Substitutions in an antibody Fv against a Leuconostoc helix-turn-helix protein

The target is a helix-turn-helix motif-containing protein from Leuconostoc: MEIVNRVQHYRKQANLTQEKLAQLAHVSRKTINSLEHGHYTPSLLLALQISKILNLDINVIFSIKE

The starting Fv, numbered sequentially along each chain: VH: QVQLVQSGAEVKKPGASVKVSCKAFGYTLTEGGLHWVRQAPGQGLEWVGWINLKYGITRYAQKFQGRVTMTRDTSISTAYMELSRLRSDDTAVYYCARKPYYSFGGLFSWGQGTMVTVSS VL: DIQMTQSPSSVSASVGDRVTIACQASQYIRNFLNWYQQRPGKAPQLLIYKASYLASGVPSRFSGSGSGTDFTLTINSLQPEDFATYYCQQTLDLTLTFGGGTKLEIK

Predicted structure:
């Protein structure tokens, strides 16, 4: 099983840069960039932080690919 | 119980600005999103924009971009929507509505609405 | 933006009737669809979330169904308090969009 994530899509909808999202989530910009390019499966904590920052349900942003 | 109480009705002339307030009772206004939705007389619901109450992030519908500003003052549990350069088709009831973080996308609490009338 | 189309725009019905209201999204939204009830002169209230889950305090005569692009709100055995306007709303995007509404009137 793989995770499909829409972090870049929703970050752009919220008018956030990768740097700003990283700052709010307490991670590096490199971490956000890796996440958005599919090179990084986020921890549960990071996924929940992103969901809180974007005010979207976690299942809107992240889903399991079957 | 979560209650959202909005400021009173406003009558404005074209070209003026209006600032509508939305005060929360029964919880801290520090989590989740606050959405602003308007409804012109006899018409449907139209999303104006959103503010993240914790982080202050805002997003506005394209048609309001450049004319609307959403802010909050967490010390008094109050959010604001300011709409500038008013025109007659901005006449509507303006609602604030809260979307909690764990809401499955729902607007669970609505203010009573603020009628804004724009006429010459 | 994701467009939401409701039908019919209005319906007349009697107390005790069964009514269905349709909502169609312009693109696939999974089950990220909510229904709101707005009584005359009142703010909207959340009725159903995630297409089929009743909000707290909503009577069981209300039900929601559908996924993807086509959704239905059903009201069994209409009561006098159910005469209101109903709106669907997609929640897949940050920018919320509502259907045009369906006004349910007493016959």
């Amino acid at each position: 099983m793989e995770i499909v994530n829409r972090v870049q899509h929703y970050r752009k909808q919220a008018n956030l840069t990768q740097e700003k999202l990283a700052q709010l989530a307490h991670v590096s910009r490199k971490t956000i960039n890796s996440l958005e390019h599919g090179h990084y499966t986020p921890s549960l904590l990071l996924a929940l932080q992103i969901s809180k920052i974007l005010n979207l349900d976690i299942n809107v942003i992240f889903s399991i690919k079957e | 119980q979560v209650q959202l109480v909005q400021s009173g009705a406003e009558v404005k002339k074209p070209g003026a600005s209006v600032k509508v307030s939305c005060k929360a009772f029964g919880y801290t206004l520090t989590e989740g999103g606050l959405h602003w939705v308007r409804q012109a007389p006899g018409q449907g619901l139209e999303w104006v924009g959103w503010i993240n109450l914790k982080y202050g992030i805002t997003r506005y519908a394209q048609k309001f971009q450049g004319r609307v500003t959403m802010t909050r003052d967490t010390s008094i549990s109050t959010a604001y929507m300011e709409l500038s350069r008013l025109r007659s088709d901005d006449t509507a009831v303006y609602y604030c509505a809260r979307k909690p973080y764990y809401s499955f996308g729902g607007l669970f609490s609505w203010g009573q609405g603020t009628m804004v009338t724009v006429s010459s | 933006d994701i467009q939401m189309t409701q039908s019919p725009s209005s319906v007349s019905a009697s107390v005790g009737d069964r009514v269905t209201i349709a909502c169609q999204a312009s693109q696939y939204i999974r089950n990220f669809l909510n229904w709101y009830q707005q009584r005359p002169g009142k703010a909207p209230q959340l009725l159903i979330y995630k297409a089929s889950y009743l909000a707290s305090g909503v009577p069981s005569r209300f039900s929601g169904s559908g996924s993807g692009t086509d959704f239905t709100l059903t009201i069994n055995s209409l009561q006098p308090e159910d005469f209101a306007t109903y709106y669907c709303q997609q929640t897949l995007d940050l920018t919320l969009t509502f259907g045009g509404g369906t006004k349910l009137e007493i016959k």

Every structure and binding outcome here is a computational prediction, and none has been measured.

1. What happens with heavy T58Y in CDR-H2 and light F32V in CDR-L1? The candidate ranks level with its parent, the starting design, which stays. Valine gives up the phenylalanine's packing against target N59 and V60, while heavy position 58 still only grazes the target. Heavy F104 now covers the vacated patch, which may offset the loss.

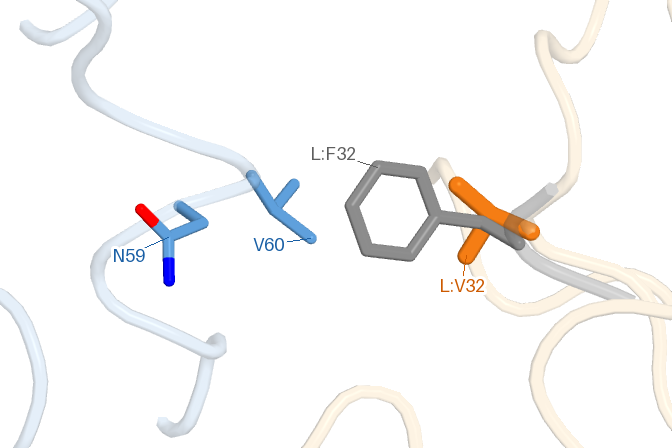
Light F32V beside target N59 and V60, with the old side chain gray, the new one orange and target residues blue. The close-ups each come from a single predicted structure, whose polar contacts are dashed; the discussion ignores those that don't recur across predictions.

2. How does heavy Y101W in CDR-H3 fare alongside light R30W/D93L? It ranks worse. Heavy W101 extends from target K52 to L48 and N55, but light W30 loses the arginine's hydrogen bond to the target N59 backbone, and light L93 cannot make the aspartate's bond to target Q13. These polar losses may outweigh both the added packing and the removal of a like charge near target R6.

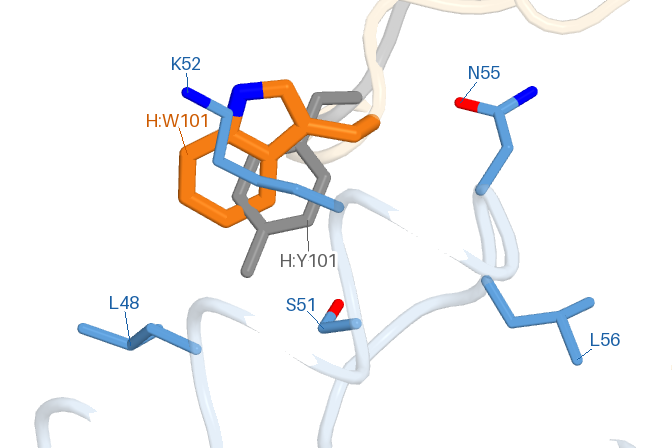
Heavy Y101W with target L48, S51, K52, N55 and L56.

3. And heavy G32K/W50Q with light D93Y? The calculation strongly disfavors them. In CDR-H2, heavy W50 lies against target L54 and N55 and hydrogen-bonds to the latter; glutamine bonds to that residue's backbone but does not replace the ring's packing. Light Y93 lets go of target Q13, and heavy K32 finds no partner. The missing tryptophan is a plausible cause, though it is not tested alone.

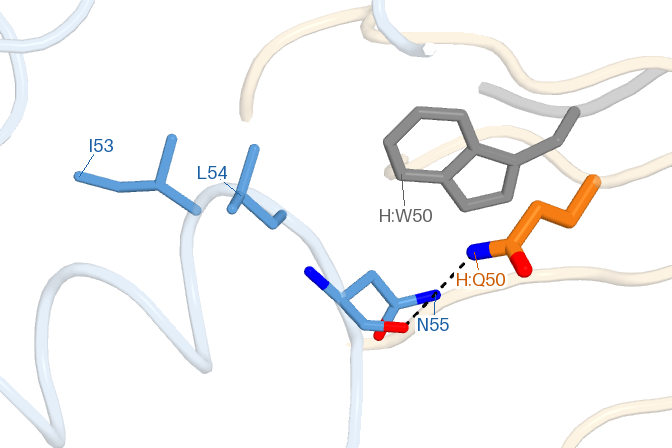
Heavy W50Q with target I53, L54 and N55.

4. What about heavy G32L/N52D, in CDR-H1 and CDR-H2? This pair is inferior by the score. Heavy N52 hydrogen-bonds to the backbone of target K52 and I53, whereas neither new residue holds a steady contact, and heavy Y55 also comes off target I53. Aspartate has asparagine's shape but lacks its hydrogen-bond donor, so it probably suits backbone carbonyls poorly.

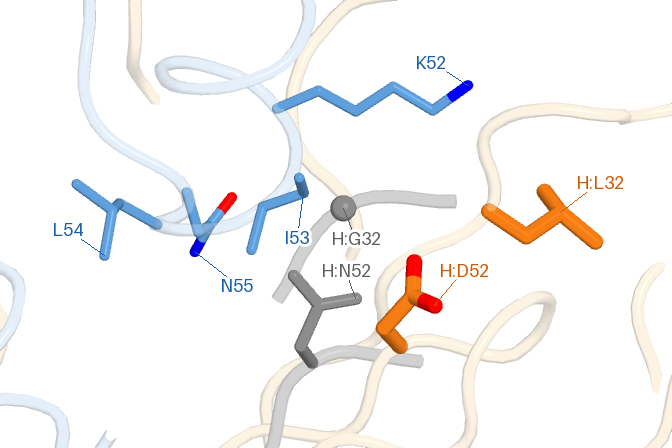
Heavy G32L/N52D with target K52, I53, L54 and N55.

5. Where does heavy W50D/N52W with light D93Q land? It ranks worse than the parent. Heavy D50 loses touch with the target, and heavy W52 covers target A14, L54 and N55 without the asparagine's bonds to the backbone. Light Q93 merely brushes target Q13. A tryptophan nearby apparently cannot make up for everything lost here.

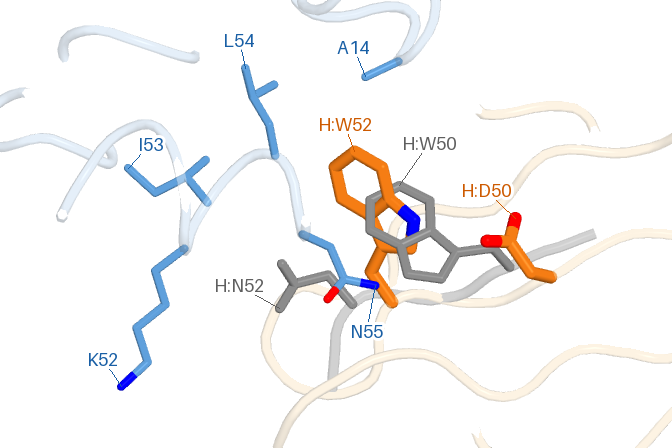
Heavy W50D/N52W with target A14 and K52 through N55.

6. What follows from heavy G33S/K54Y, in CDR-H1 and CDR-H2? The ranking hardly moves, and the parent stays. Glycine bonds to target N55 through its backbone; serine also bonds to that residue and rests against it. Tyrosine removes a positive charge near target K52 but makes no lasting contact. The small serine seems to fit, and relieving the repulsion brings no evident gain in this pair.

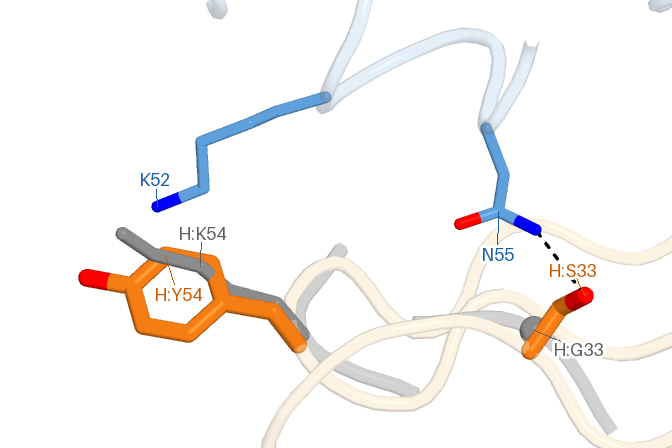
Heavy G33S/K54Y with target K52 and N55.

7. Suppose two tyrosines are replaced, with heavy Y55H/Y101Q: what then? The calculation has no clear preference, so neither substitution is kept. In CDR-H2, histidine retains the packing on target I53 and adds L24. In CDR-H3, glutamine stays against target K52 and hydrogen-bonds to S51 and N55. The new bonds may only repay the cost of taking polar groups out of water.

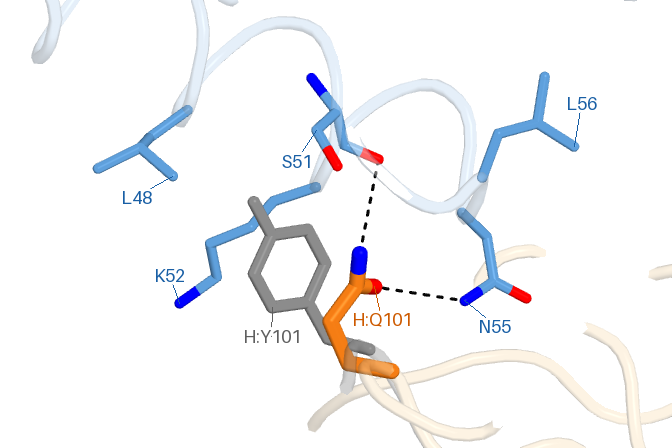
Heavy Y101Q with target L48, S51, K52, N55 and L56.

8. How does heavy G33E/T58F compare? It is disfavored by the calculation. Glutamate touches and bonds to target N55, much as serine does, but heavy N52 now loses its bonds to the target K52 and I53 backbone. Heavy F58 drops the threonine's faint contact with target A14. One reading is that a long, charged side chain at heavy position 33 disturbs its neighbors more than a small one.

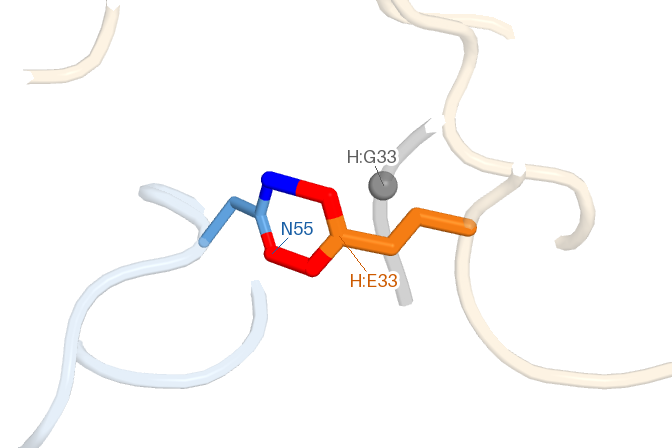
Heavy G33E with target N55.

9. What does heavy G32E/I57F do? It ranks about the same and is not carried forward. In CDR-H2, phenylalanine occupies the isoleucine's hydrophobic patch of target L16, L24 and I53, which appears to accept either shape. Heavy E32 skims target N55 just as glycine does. Heavy N52 loses its bond to target K52, while heavy Y101 gains a backbone bond to target D57.

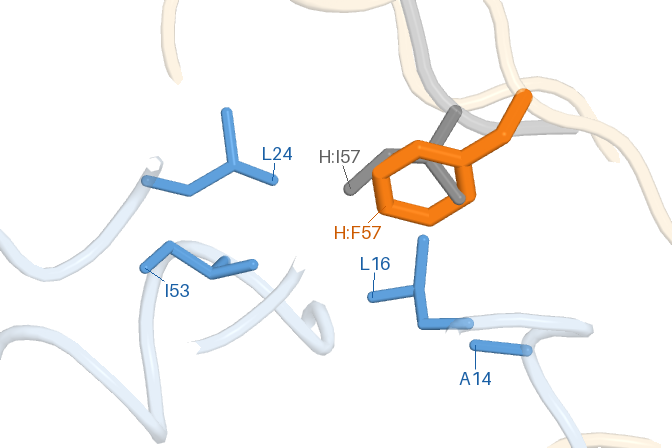
Heavy I57F with target A14, L16, L24 and I53.

10. And heavy G32H/K54Q with light L92I? The result is roughly a tie, leaving the parent in place. Heavy Q54 turns the like-charge approach to target K52 into a hydrogen bond, heavy H32 has no stable contact, and heavy G33 loses its bond to target N55. Light position 92, in CDR-L3, holds target Y10 through its backbone, which isoleucine supplies just as leucine does.

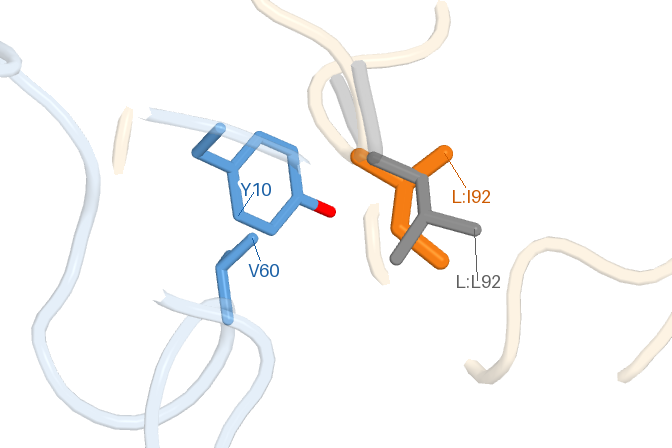
Light L92I with target Y10 and V60.

11. What comes of heavy G105D in CDR-H3 with light D93L/L94F in CDR-L3? The candidate is inferior by the score. Where glycine's backbone bonds to target D57, aspartate instead sets one negative charge near another. Light L93 again forfeits the bond to target Q13, while light F94 preserves the contacts with target Q13 and A14. The repulsion and lost bonds probably outweigh a new salt bridge from light K50 to target D57.

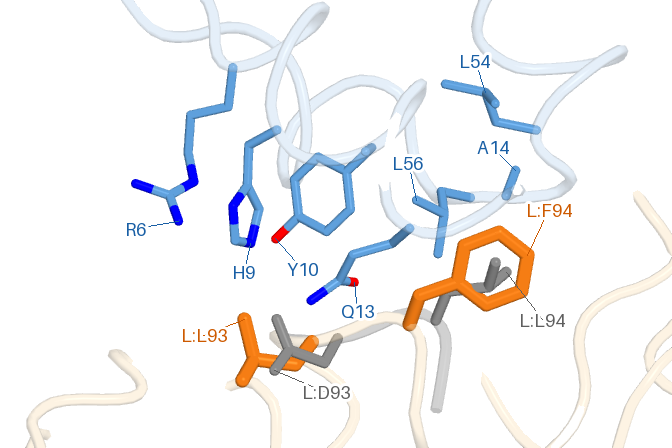
Light D93L/L94F with target residues including H9, Y10, Q13 and A14.

12. How about heavy Y55P/Y101R with light L94F? This one ranks far worse. In the parent, these positions rest on target I53, on K52, and on Q13 and A14, respectively. The candidate cannot be placed reliably on the target, so no new contacts can explain the result. Proline might distort CDR-H2, or arginine might repel target K52, but both ideas are conjecture.

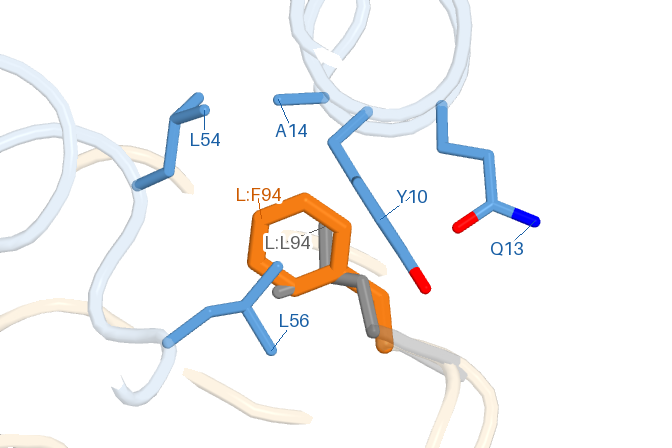
Light L94F with target Y10, Q13, A14, L54 and L56.

13. What happens with light L92Y/D93E in CDR-L3? The calculation favors it, and it becomes the parent. Tyrosine keeps the backbone bond to target Y10 and now lies against target R6 and hydrogen-bonds to it. Glutamate, one carbon longer than aspartate, still bonds to target Q13 while adding a bond to H9 and a salt bridge to R6. Longer reach with suitable polar ends likely explains the gain, though the credit cannot be divided.

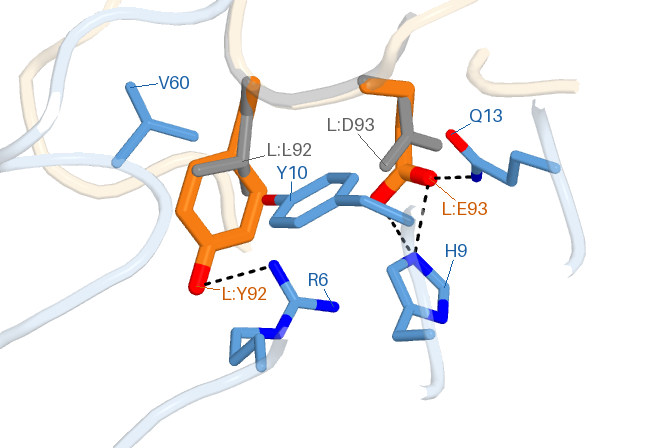
Light L92Y/D93E with target R6, H9, Y10, Q13 and V60.

14. On this parent, what do heavy L53P in CDR-H2 and heavy S103T/F108D in CDR-H3 bring? The candidate is far superior by the score, and all three carry forward. Direct contacts do not explain why: heavy T103 just brushes target D57, and the other two positions have no steady contact before or after. Elsewhere, heavy W50 bonds to target N55, heavy Y55 gains packing on target K52, and heavy R59 on target Q13, while the salt bridge from heavy E31 to target K52 disappears. The substitutions may act indirectly, by shaping the loops.

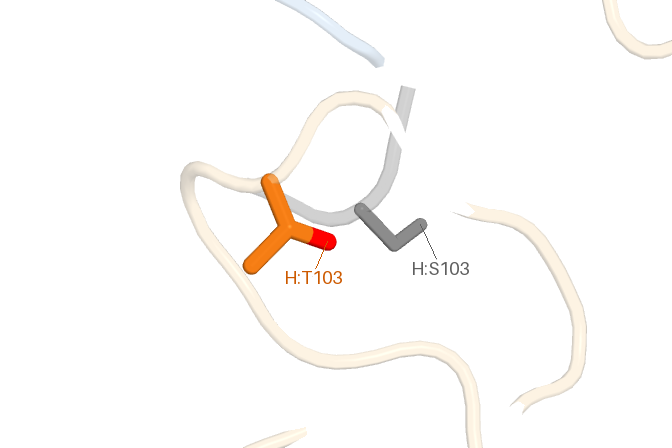
Heavy S103T, with no target residue near enough to draw.

15. Where does light F32Y/L94I/T95L stand? It is about even with the new parent, which stays. Light Y32 trades target N59 for packing and a hydrogen bond at D57, keeping V60. Light I94 retains target Q13 and A14 and adds Y10, L54 and L56, while light position 95 remains marginal. Heavy G33 loses its bond to target N55, possibly offsetting the wider packing.

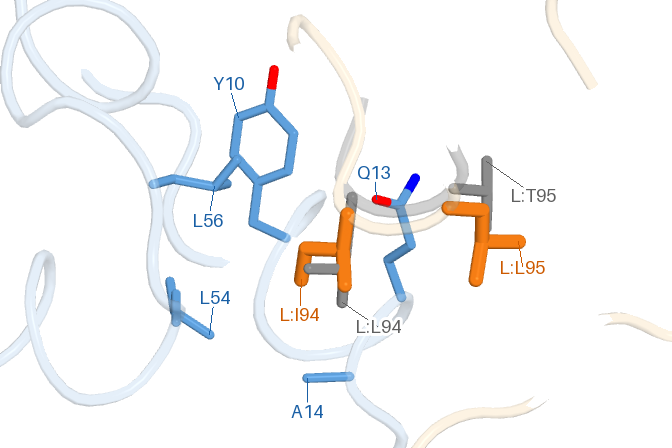
Light L94I/T95L with target Y10, Q13, A14, L54 and L56.

16. What if light L94I comes with heavy G105P? The score scarcely separates this candidate from the parent, so it is set aside. Heavy G105 has no steady target contact in this parent, and neither does proline, which may be why the change is tolerated. Isoleucine adds target Y10 and L56 to the leucine's contacts, and the heavy G33 bond again disappears.

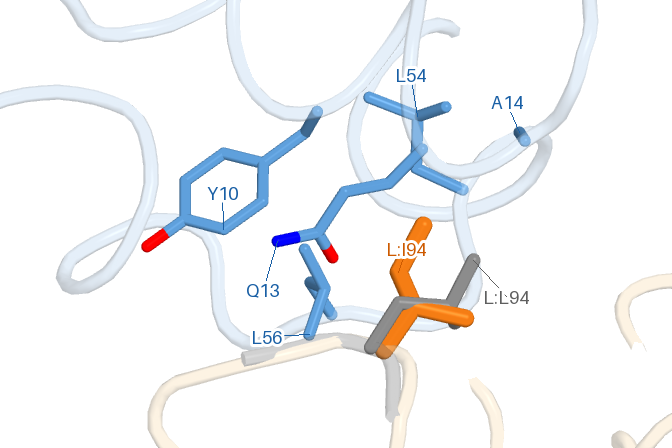
Light L94I with target Y10, Q13, A14, L54 and L56.

17. And light L94I with heavy K54Y? The ranking is essentially unchanged, and the parent remains. Tyrosine lies against target K52 in place of a like charge, and isoleucine reaches target Y10, L54 and L56. Against that, light E93 loses its salt bridge to target R6 and heavy G33 its bond to target N55. The local gains seem to be balanced by losses elsewhere.

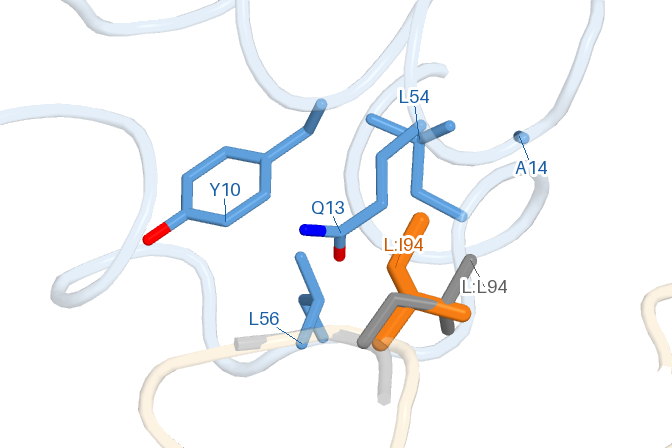
Light L94I among target Y10, Q13, A14, L54 and L56.

The best design overall is candidate 14, carrying heavy L53P/S103T/F108D and light L92Y/D93E. It ranks far better than the start and has a confidently predicted interface. Its sequence is: VH: QVQLVQSGAEVKKPGASVKVSCKAFGYTLTEGGLHWVRQAPGQGLEWVGWINPKYGITRYAQKFQGRVTMTRDTSISTAYMELSRLRSDDTAVYYCARKPYYTFGGLDSWGQGTMVTVSS VL: DIQMTQSPSSVSASVGDRVTIACQASQYIRNFLNWYQQRPGKAPQLLIYKASYLASGVPSRFSGSGSGTDFTLTINSLQPEDFATYYCQQTYELTLTFGGGTKLEIK

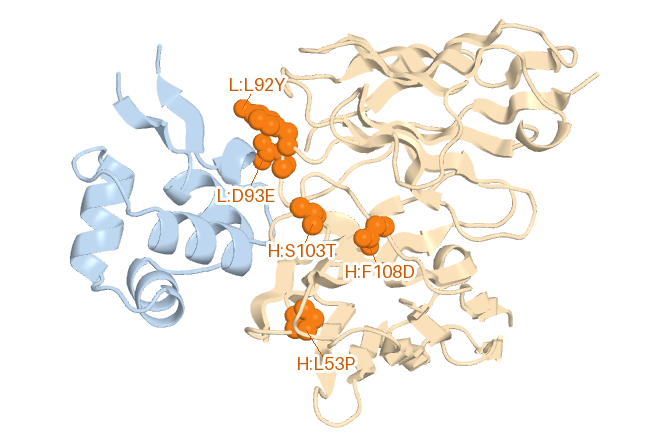
The whole final complex, with the target pale blue, the binder pale orange and side chains that differ from the start as orange spheres.

What, then, does this target want from a binder? Around target K52 to N55, the predictions favor a broad aromatic at heavy 50, a hydrogen-bond-donating asparagine at heavy 52 and a small residue at heavy 33. A hydrophobic side chain at heavy 57, branched or aromatic, covers target L16 and L24. Heavy Y55, Y101 and Y102 surround target K52, though histidine at heavy 55 and glutamine at heavy 101 are tolerated together.

Along target R6 to A14, the predictions favor tyrosine at light 92 paired with glutamate at light 93, and accept leucine or isoleucine at light 94, whose backbone bonds to target Q13. They also strongly favor heavy P53, T103 and D108 as a set, although these hardly meet the target.

The disfavored candidates all combine substitutions, so their warnings are tentative: avoid an uncharged residue at light 93, replacing heavy W50 or N52, glutamate at heavy 33, an acid beside target D57, and the combination of heavy Y55P/Y101R with light L94F. Extra contacts alone often leave predicted binding unchanged, so judge each substitution by what the whole modelled interface keeps and loses.